Substitutions in a minibinder against a DUF6228 family protein

The target is a DUF6228 family protein from Pseudomonadaceae.

Target sequence: MFAIHSTESGNTLIFDDVQGDYFSVCFSSSAQSVKREVWAYTDAYGLANLFEYLASHELPWQTSEKWESIEGEFMLEATCNYRGIVNFKVSISNLGITEPWKFEGNICTELGQLPALAKSARQFFGVSAG

Starting binder sequence: SEEVKRLIERIRSGDPGVIREVVKYMHAHADMSEEFIDSIADGMKMAVKFMRTGDESERQSTIDFLESLLEQAKDKDEMIASLLRGMIELVKQ

Here is the predicted structure of the unmutated complex.
């Protein structure tokens, strides 16, 4: 299990259940919980690589950095403000069904937390140093 | 063909589930490399996203990528080549 806990609220984003090119993701707040299976095909290490890249920043950055699943059911976008507060914008959706739905939420953390998150993501997604 | 027409209609509607079906079809044909299958899937992602968003700044790059895939597909599989032609026509509209 790989989890992002907000430094500003009780919001969480939990990644779990890696099987081949699939994993599950769950966004939780006090008001709701949204869960979906995600197909990471063509880029199974993309989230781990994203967190490693984010963690390489010692200072706030100006760009928006993101990962999106090939079918678009999950997107994670990271930005950082001048104070070093990192925002993860989370999009979870199911658009290929009769009654489609979309969810967007946010989870904040701090620049100093990124190395720990990158380590946890690497361990969860199975990206080894070798 | 009728199968290609069905797939094109799903792409027109922005249905990403079509990608999984085409990838399964391609894996059943043992003469296709994983790199080529991955490229087709990525091209389909671009086309489906374009049909959903209408982002004009992505139109030409989507067409260019799909046309490069079509050149590779012509000698490998006629269903995939026909699908690529249909996607190119959709994105051009």
């Amino acid at each position: 299990m790989f989890a992002i806990h907000s430094t500003e609220s009780g919001n969480t984003l939990i990644f779990d259940d890696v099987q081949g090119d699939y994993f599950s993701v769950c966004f939780s707040s006090s008001a709701q919980s949204v869960k979906r299976e995600v197909w990471a095909y063509t880029d199974a290490y993309g989230l781990a690589n994203l967190f490693e890249y984010l963690a390489s920043h010692e200072l706030p950055w100006q760009t928006s950095e993101k990962w999106e699943s090939i079918e678009g059911e999950f997107m994670l976008e990271a930005t950082c403000n001048y104070r070093g507060i990192v925002n993860f914008k989370v999009s979870i959706s199911n658009l290929g069904i009769t009654e489609p739905w979309k969810f967007e939420g946010n989870i904040c953390t701090e620049l100093g937390q990124l190395p720990a998150l990158a380590k946890s993501a690497r361990q969860f997604f199975g990206v080894s140093a070798g | 063909s009728e199968e290609v027409k069905r797939l094109i209609e799903r792409i027109r509607s922005g249905d990403p589930g079509v990608i999984r079906e085409v990838v399964k079809y391609m894996h059943a044909h043992a003469d296709m490399s994983e790199e080529f299958i991955d490229s087709i899937a990525d091209g389909m992602k671009m086309a489906v996203k374009f049909m959903r968003t209408g982002d004009e700044s992505e139109r030409q790059s989507t067409i260019d990528f799909l046309e490069s895939l079509l050149e590779q597909a012509k000698d490998k599989d006629e269903m995939i080549a026909s699908l690529l032609r249909g996607m190119i026509e959709l994105v051009k509209q």

All structures and outcomes here are computed predictions, not laboratory measurements.

1. Problem: Is V to F at position 23 of the binder likely to strengthen binding? Solution: No, it is predicted to weaken it. V23, in helix 2, rests against target W39 and Y41. The variant cannot be placed reliably, perhaps because a ring is too bulky there. The starting design remains the incumbent, the best so far, on which the next variant is built.

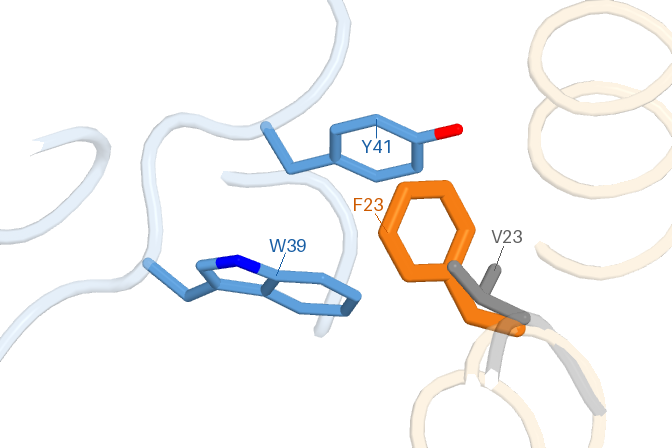
V to F at position 23, overlaid on the earlier pose, with the old side chain gray, the new one orange, and target W39 and Y41 blue. Here and below, any dashes link polar atoms that lie close in one sampled model; some don't hold up in repeat predictions, and the text doesn't count them.

2. Problem: Does D to A at position 38 make a stronger binder or a weaker one? Solution: A stronger one in the model, and the new incumbent. This helix 3 position still touches target T42 and hydrogen-bonds to target Y41, now through its backbone. Binder E34 also engages that tyrosine, so a smaller side chain may let the helix settle better.

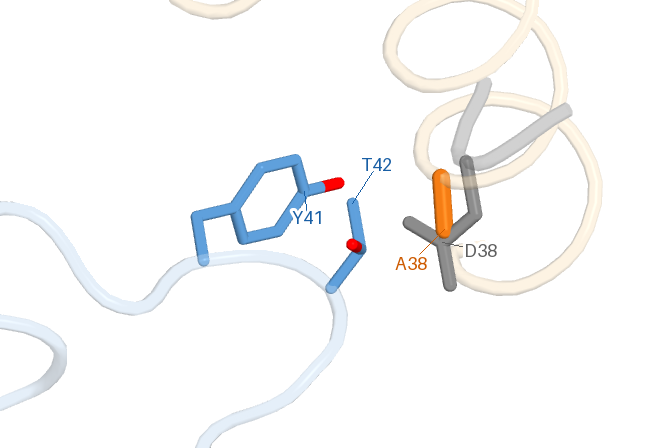
D to A at position 38, with target Y41 and T42.

3. Problem: Do S to L at position 13 and G to H at position 17 affect binding? Solution: They seem to: predicted binding improves, and both are kept. Binder L13 grazes target I97, and binder H17 hydrogen-bonds to target E71. Binder D15 and I19 gain packing on those same residues, respectively. This variant alone cannot apportion the credit.

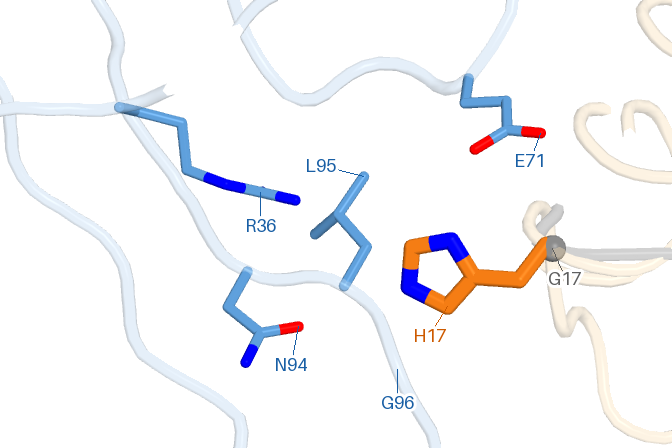
G to H at position 17, with target E71, N94 and G96.

4. Problem: With H to G at position 17, does the binder hold on as well as before? Solution: Yes, about as well, by prediction. The hydrogen bond to target E71 goes at little cost, which points to binder L13 as the source of the previous gain. The incumbent keeps H17.

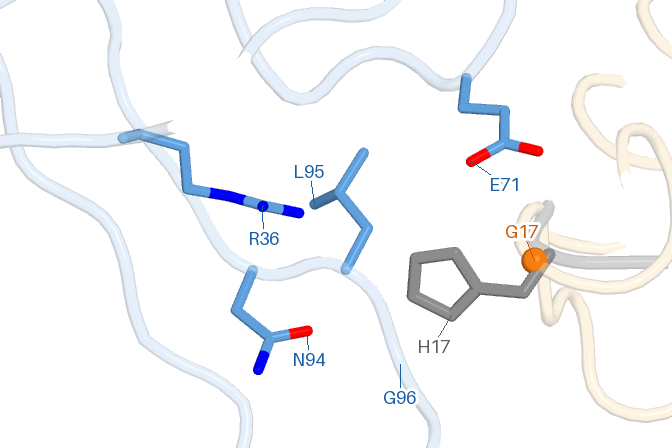
H to G at position 17, with target E71, N94 and G96.

5. Problem: Is A to N at position 38 likely to strengthen binding? Solution: No, modelled binding weakens, so A38 stays. Asparagine hydrogen-bonds to target Y41 and new bonds appear elsewhere, but binder D42 loses its packing against target T42. Since alanine beats both aspartate and asparagine, small size seems to matter more than polarity.

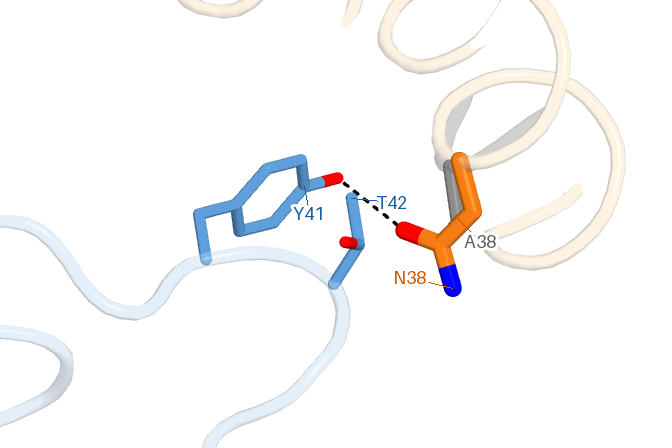
A to N at position 38, with target Y41 and T42.

6. Problem: Which describes I to K at position 37, stronger or weaker than the incumbent? Solution: Stronger, by prediction, and K37 carries forward. Either residue only brushes target Y41, and binder E34 loses its hydrogen bond to that tyrosine. The contacts do not explain the gain.

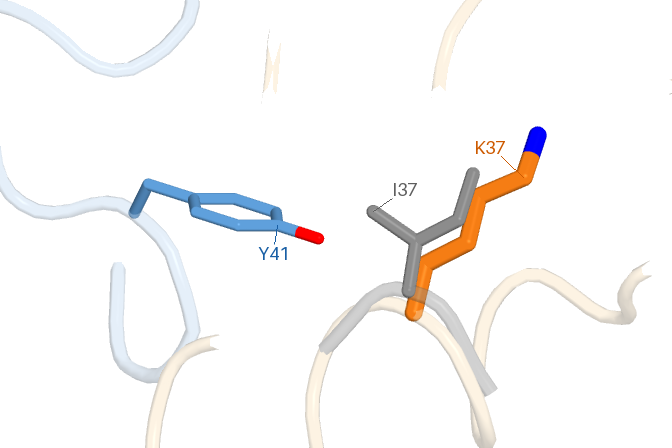
I to K at position 37, with target Y41.

7. Problem: Does R to V at position 52 affect binding? Solution: It seems to: predicted binding weakens greatly, so R52 stays. The long arginine lies against target L95, which valine apparently cannot reach. Binder L13 and D15 also come away from target I97, suggesting that the hold on this whole loop loosens.

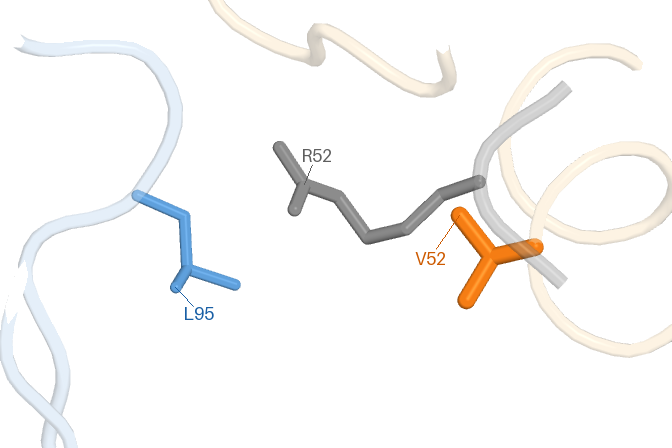
R to V at position 52, with target L95.

8. Problem: With D to R at position 15, does the binder hold on as well? Solution: No, far less well in the model, and D15 stays. This binder loop residue packs against target I97, whereas arginine finds no lasting partner. Binder L13 loses target I97 too, and binder K45 loses its bond to the backbone of target E68. Greater length or reversed charge may be responsible.

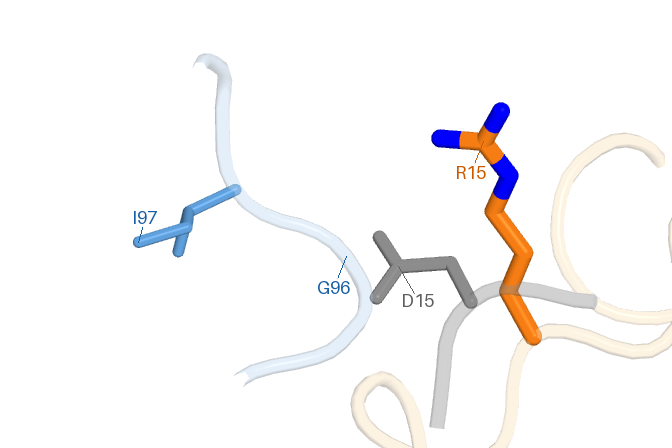
D to R at position 15, with target G96 and I97.

9. Problem: Is R to M at position 20 likely to strengthen binding? Solution: No, it is predicted to weaken it sharply. Binder R20, which stays, lies against target W39 and makes a salt bridge and a backbone hydrogen bond with target E71. Methionine cannot pair charges, a plausible cause, though the variant yields no trustworthy pose to inspect.

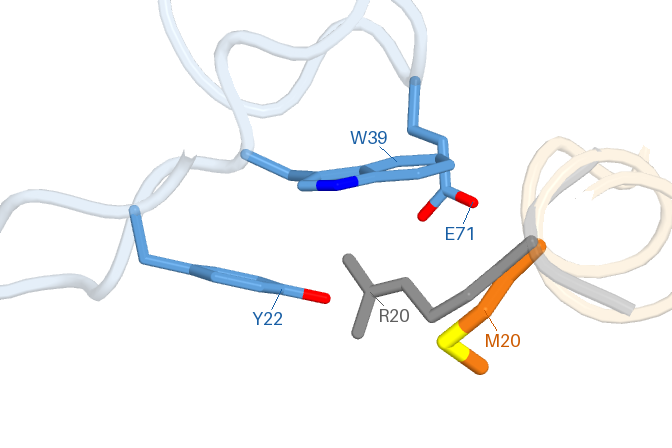
R to M at position 20, overlaid on the earlier pose, with target Y22, W39 and E71.

10. Problem: Do D to I at position 42 and K to Q at position 45 make a stronger binder or a weaker one? Solution: A stronger one, as computed, and both join the incumbent. Hydrogen bonds to target T42 and the backbone of target E68 go, while packing on target T42 and I70 persists. Uncharged side chains may suit this patch, but neither substitution is tested alone.

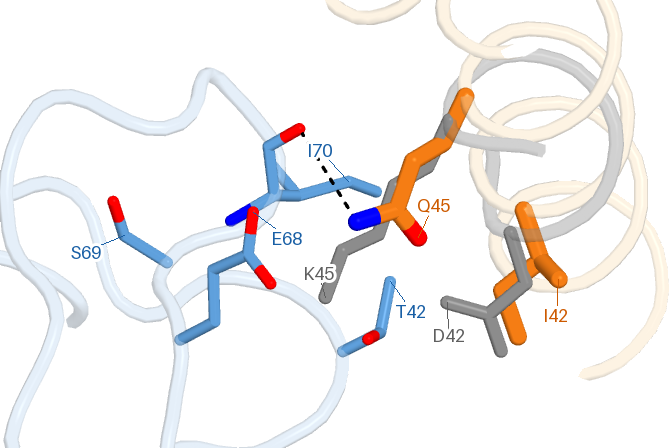
D to I at position 42 and K to Q at position 45, with target T42, E68 and I70.

11. Problem: Do P to N at position 16 and R to K at position 20 affect binding? Solution: They seem to: predicted binding falls steeply, and neither is kept. Binder N16 bonds to the backbone of target E71 but lacks proline's contact with target L95. Lysine, though positive, loses the salt bridge to target E71. Either loss could matter.

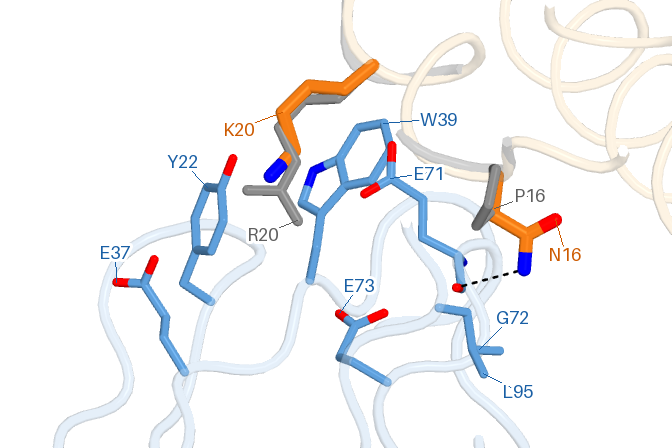
P to N at position 16 and R to K at position 20, with target W39, E71 and L95.

12. Problem: With I to H at position 19, does the binder hold on as well? Solution: No, its predicted hold is much poorer, so I19 stays. Histidine touches the same target residues, W39, I70 and E71, but binder R20 loses its backbone hydrogen bond and sits near the like charge of target R36. The polar ring may disturb its neighbour's placement.

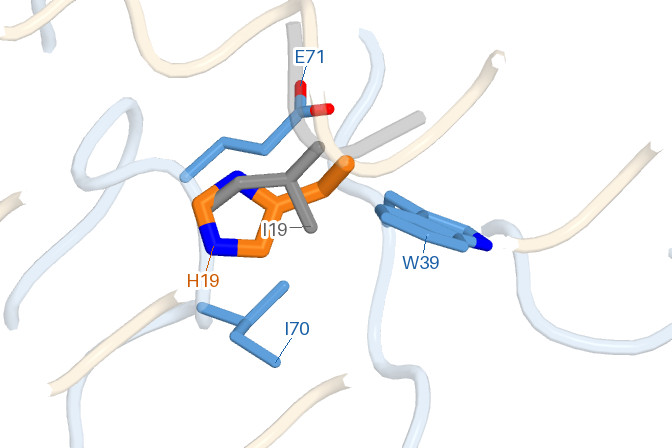
I to H at position 19, with target W39, I70 and E71.

13. Problem: Are R to Y at position 20 and Q to V at position 45 likely to strengthen binding? Solution: No, computed binding is far weaker, and the incumbent stands. Valine still meets target I70 and tyrosine meets target W39, but the salt bridge to target E71 vanishes, as does the packing of binder I19. The two substitutions' effects cannot be separated.

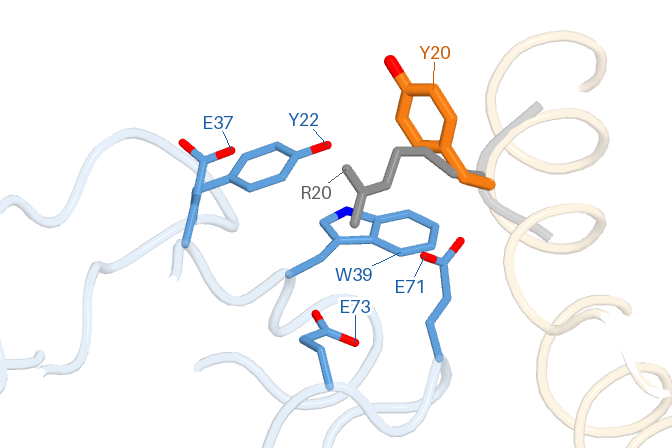
R to Y at position 20, with target Y22, W39 and E71.

14. Problem: Which describes A to M at position 41, stronger or weaker than the incumbent? Solution: Much weaker, by prediction, so A41 stays. Alanine touches target Y41, while methionine also reaches target W39, T42 and I70. Yet binder A38 loses its backbone bond and binder I42 its packing, as though the bulk props helix 3 away.

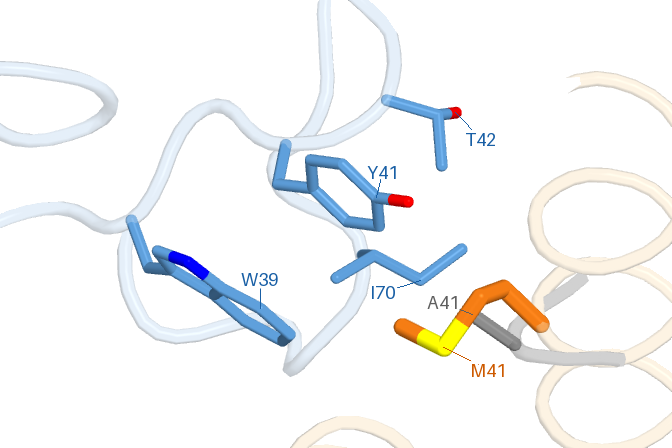
A to M at position 41, with target W39, Y41, T42 and I70.

15. Problem: Do R to N at position 20 and Q to Y at position 45 affect binding? Solution: They seem to: modelled binding weakens greatly, and both are dropped. Tyrosine adds a hydrogen bond to target E68, but asparagine cannot form the salt bridge to target E71. Packing on target L95 and I97 also suffers, and either substitution may contribute.

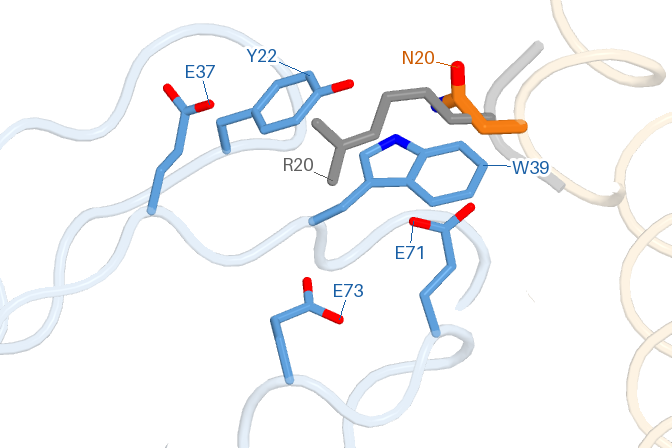
R to N at position 20, with target Y22, W39 and E71.

16. Problem: With R to F at position 20, does the binder hold on as well? Solution: No, it is predicted to hold less well, so R20 stays. Phenylalanine preserves contact with target W39 and the backbone bond to target E71, but loses the packing and salt bridge with that glutamate. A ring apparently does only part of arginine's job.

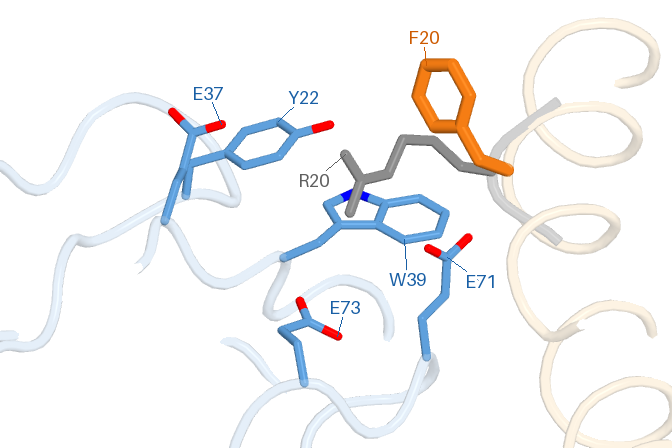
R to F at position 20, with target Y22, W39 and E71.

17. Problem: Are H to T at position 17 and H to M at position 27 likely to strengthen binding? Solution: No, the prediction is about neutral, and the incumbent stands. Threonine gives up hydrogen bonds to target E71, N94 and G96, while methionine gains packing on target Y41. The effects may cancel, or both may be small.

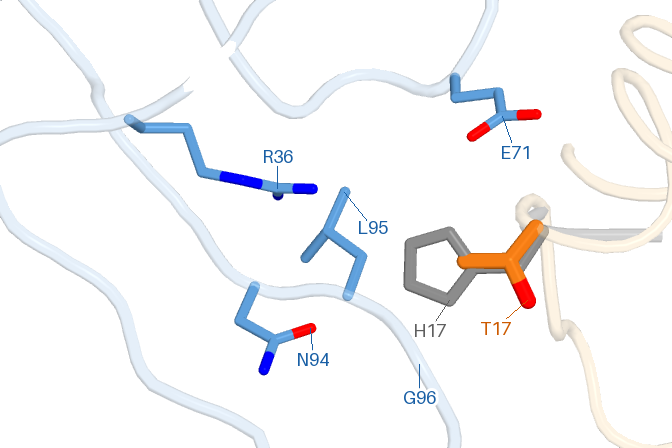
H to T at position 17, with target E71, N94 and G96.

The best design overall is variant 10, predicted to bind far better than the start, with a confidently modelled interface. It carries L13, H17, K37, A38, I42 and Q45.

Final binder sequence: SEEVKRLIERIRLGDPHVIREVVKYMHAHADMSEEFKASIAIGMQMAVKFMRTGDESERQSTIDFLESLLEQAKDKDEMIASLLRGMIELVKQ

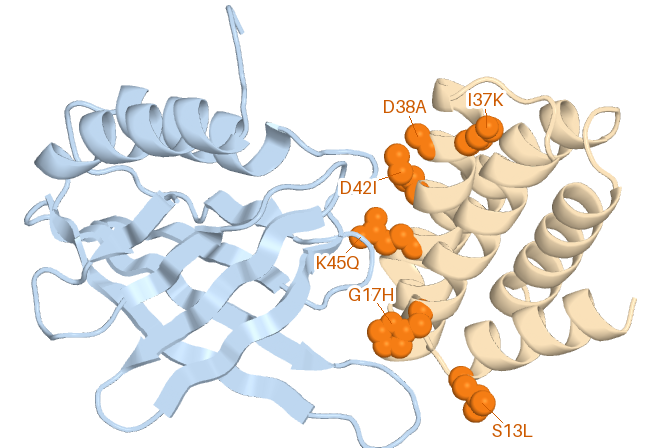
The final complex, with the target pale blue, the binder pale orange, and side chains that differ from the start as orange spheres.

The predictions favor a binder whose helix 2 covers target W39, Y41, I70 and E71. That means arginine at binder position 20, pairing with target E71, surrounded by nonpolar P16, I19 and V23. On helix 3 they favor alanine at 38 and 41 against target Y41 and T42, and uncharged I42 and Q45 as a pair. Binder L13, D15 and R52 hold the target loop bearing L95 and I97, while binder K49 pairs with target E68. Lysine is favored at binder position 37 for unclear reasons, and position 17 appears tolerant.

The same predictions argue against replacing binder R20, adding bulk at 23 or 41, or placing histidine at 19, arginine at 15, valine at 52, or aspartate or asparagine at 38. Extra contacts seem to be of little use when they cost neighbouring residues their fit.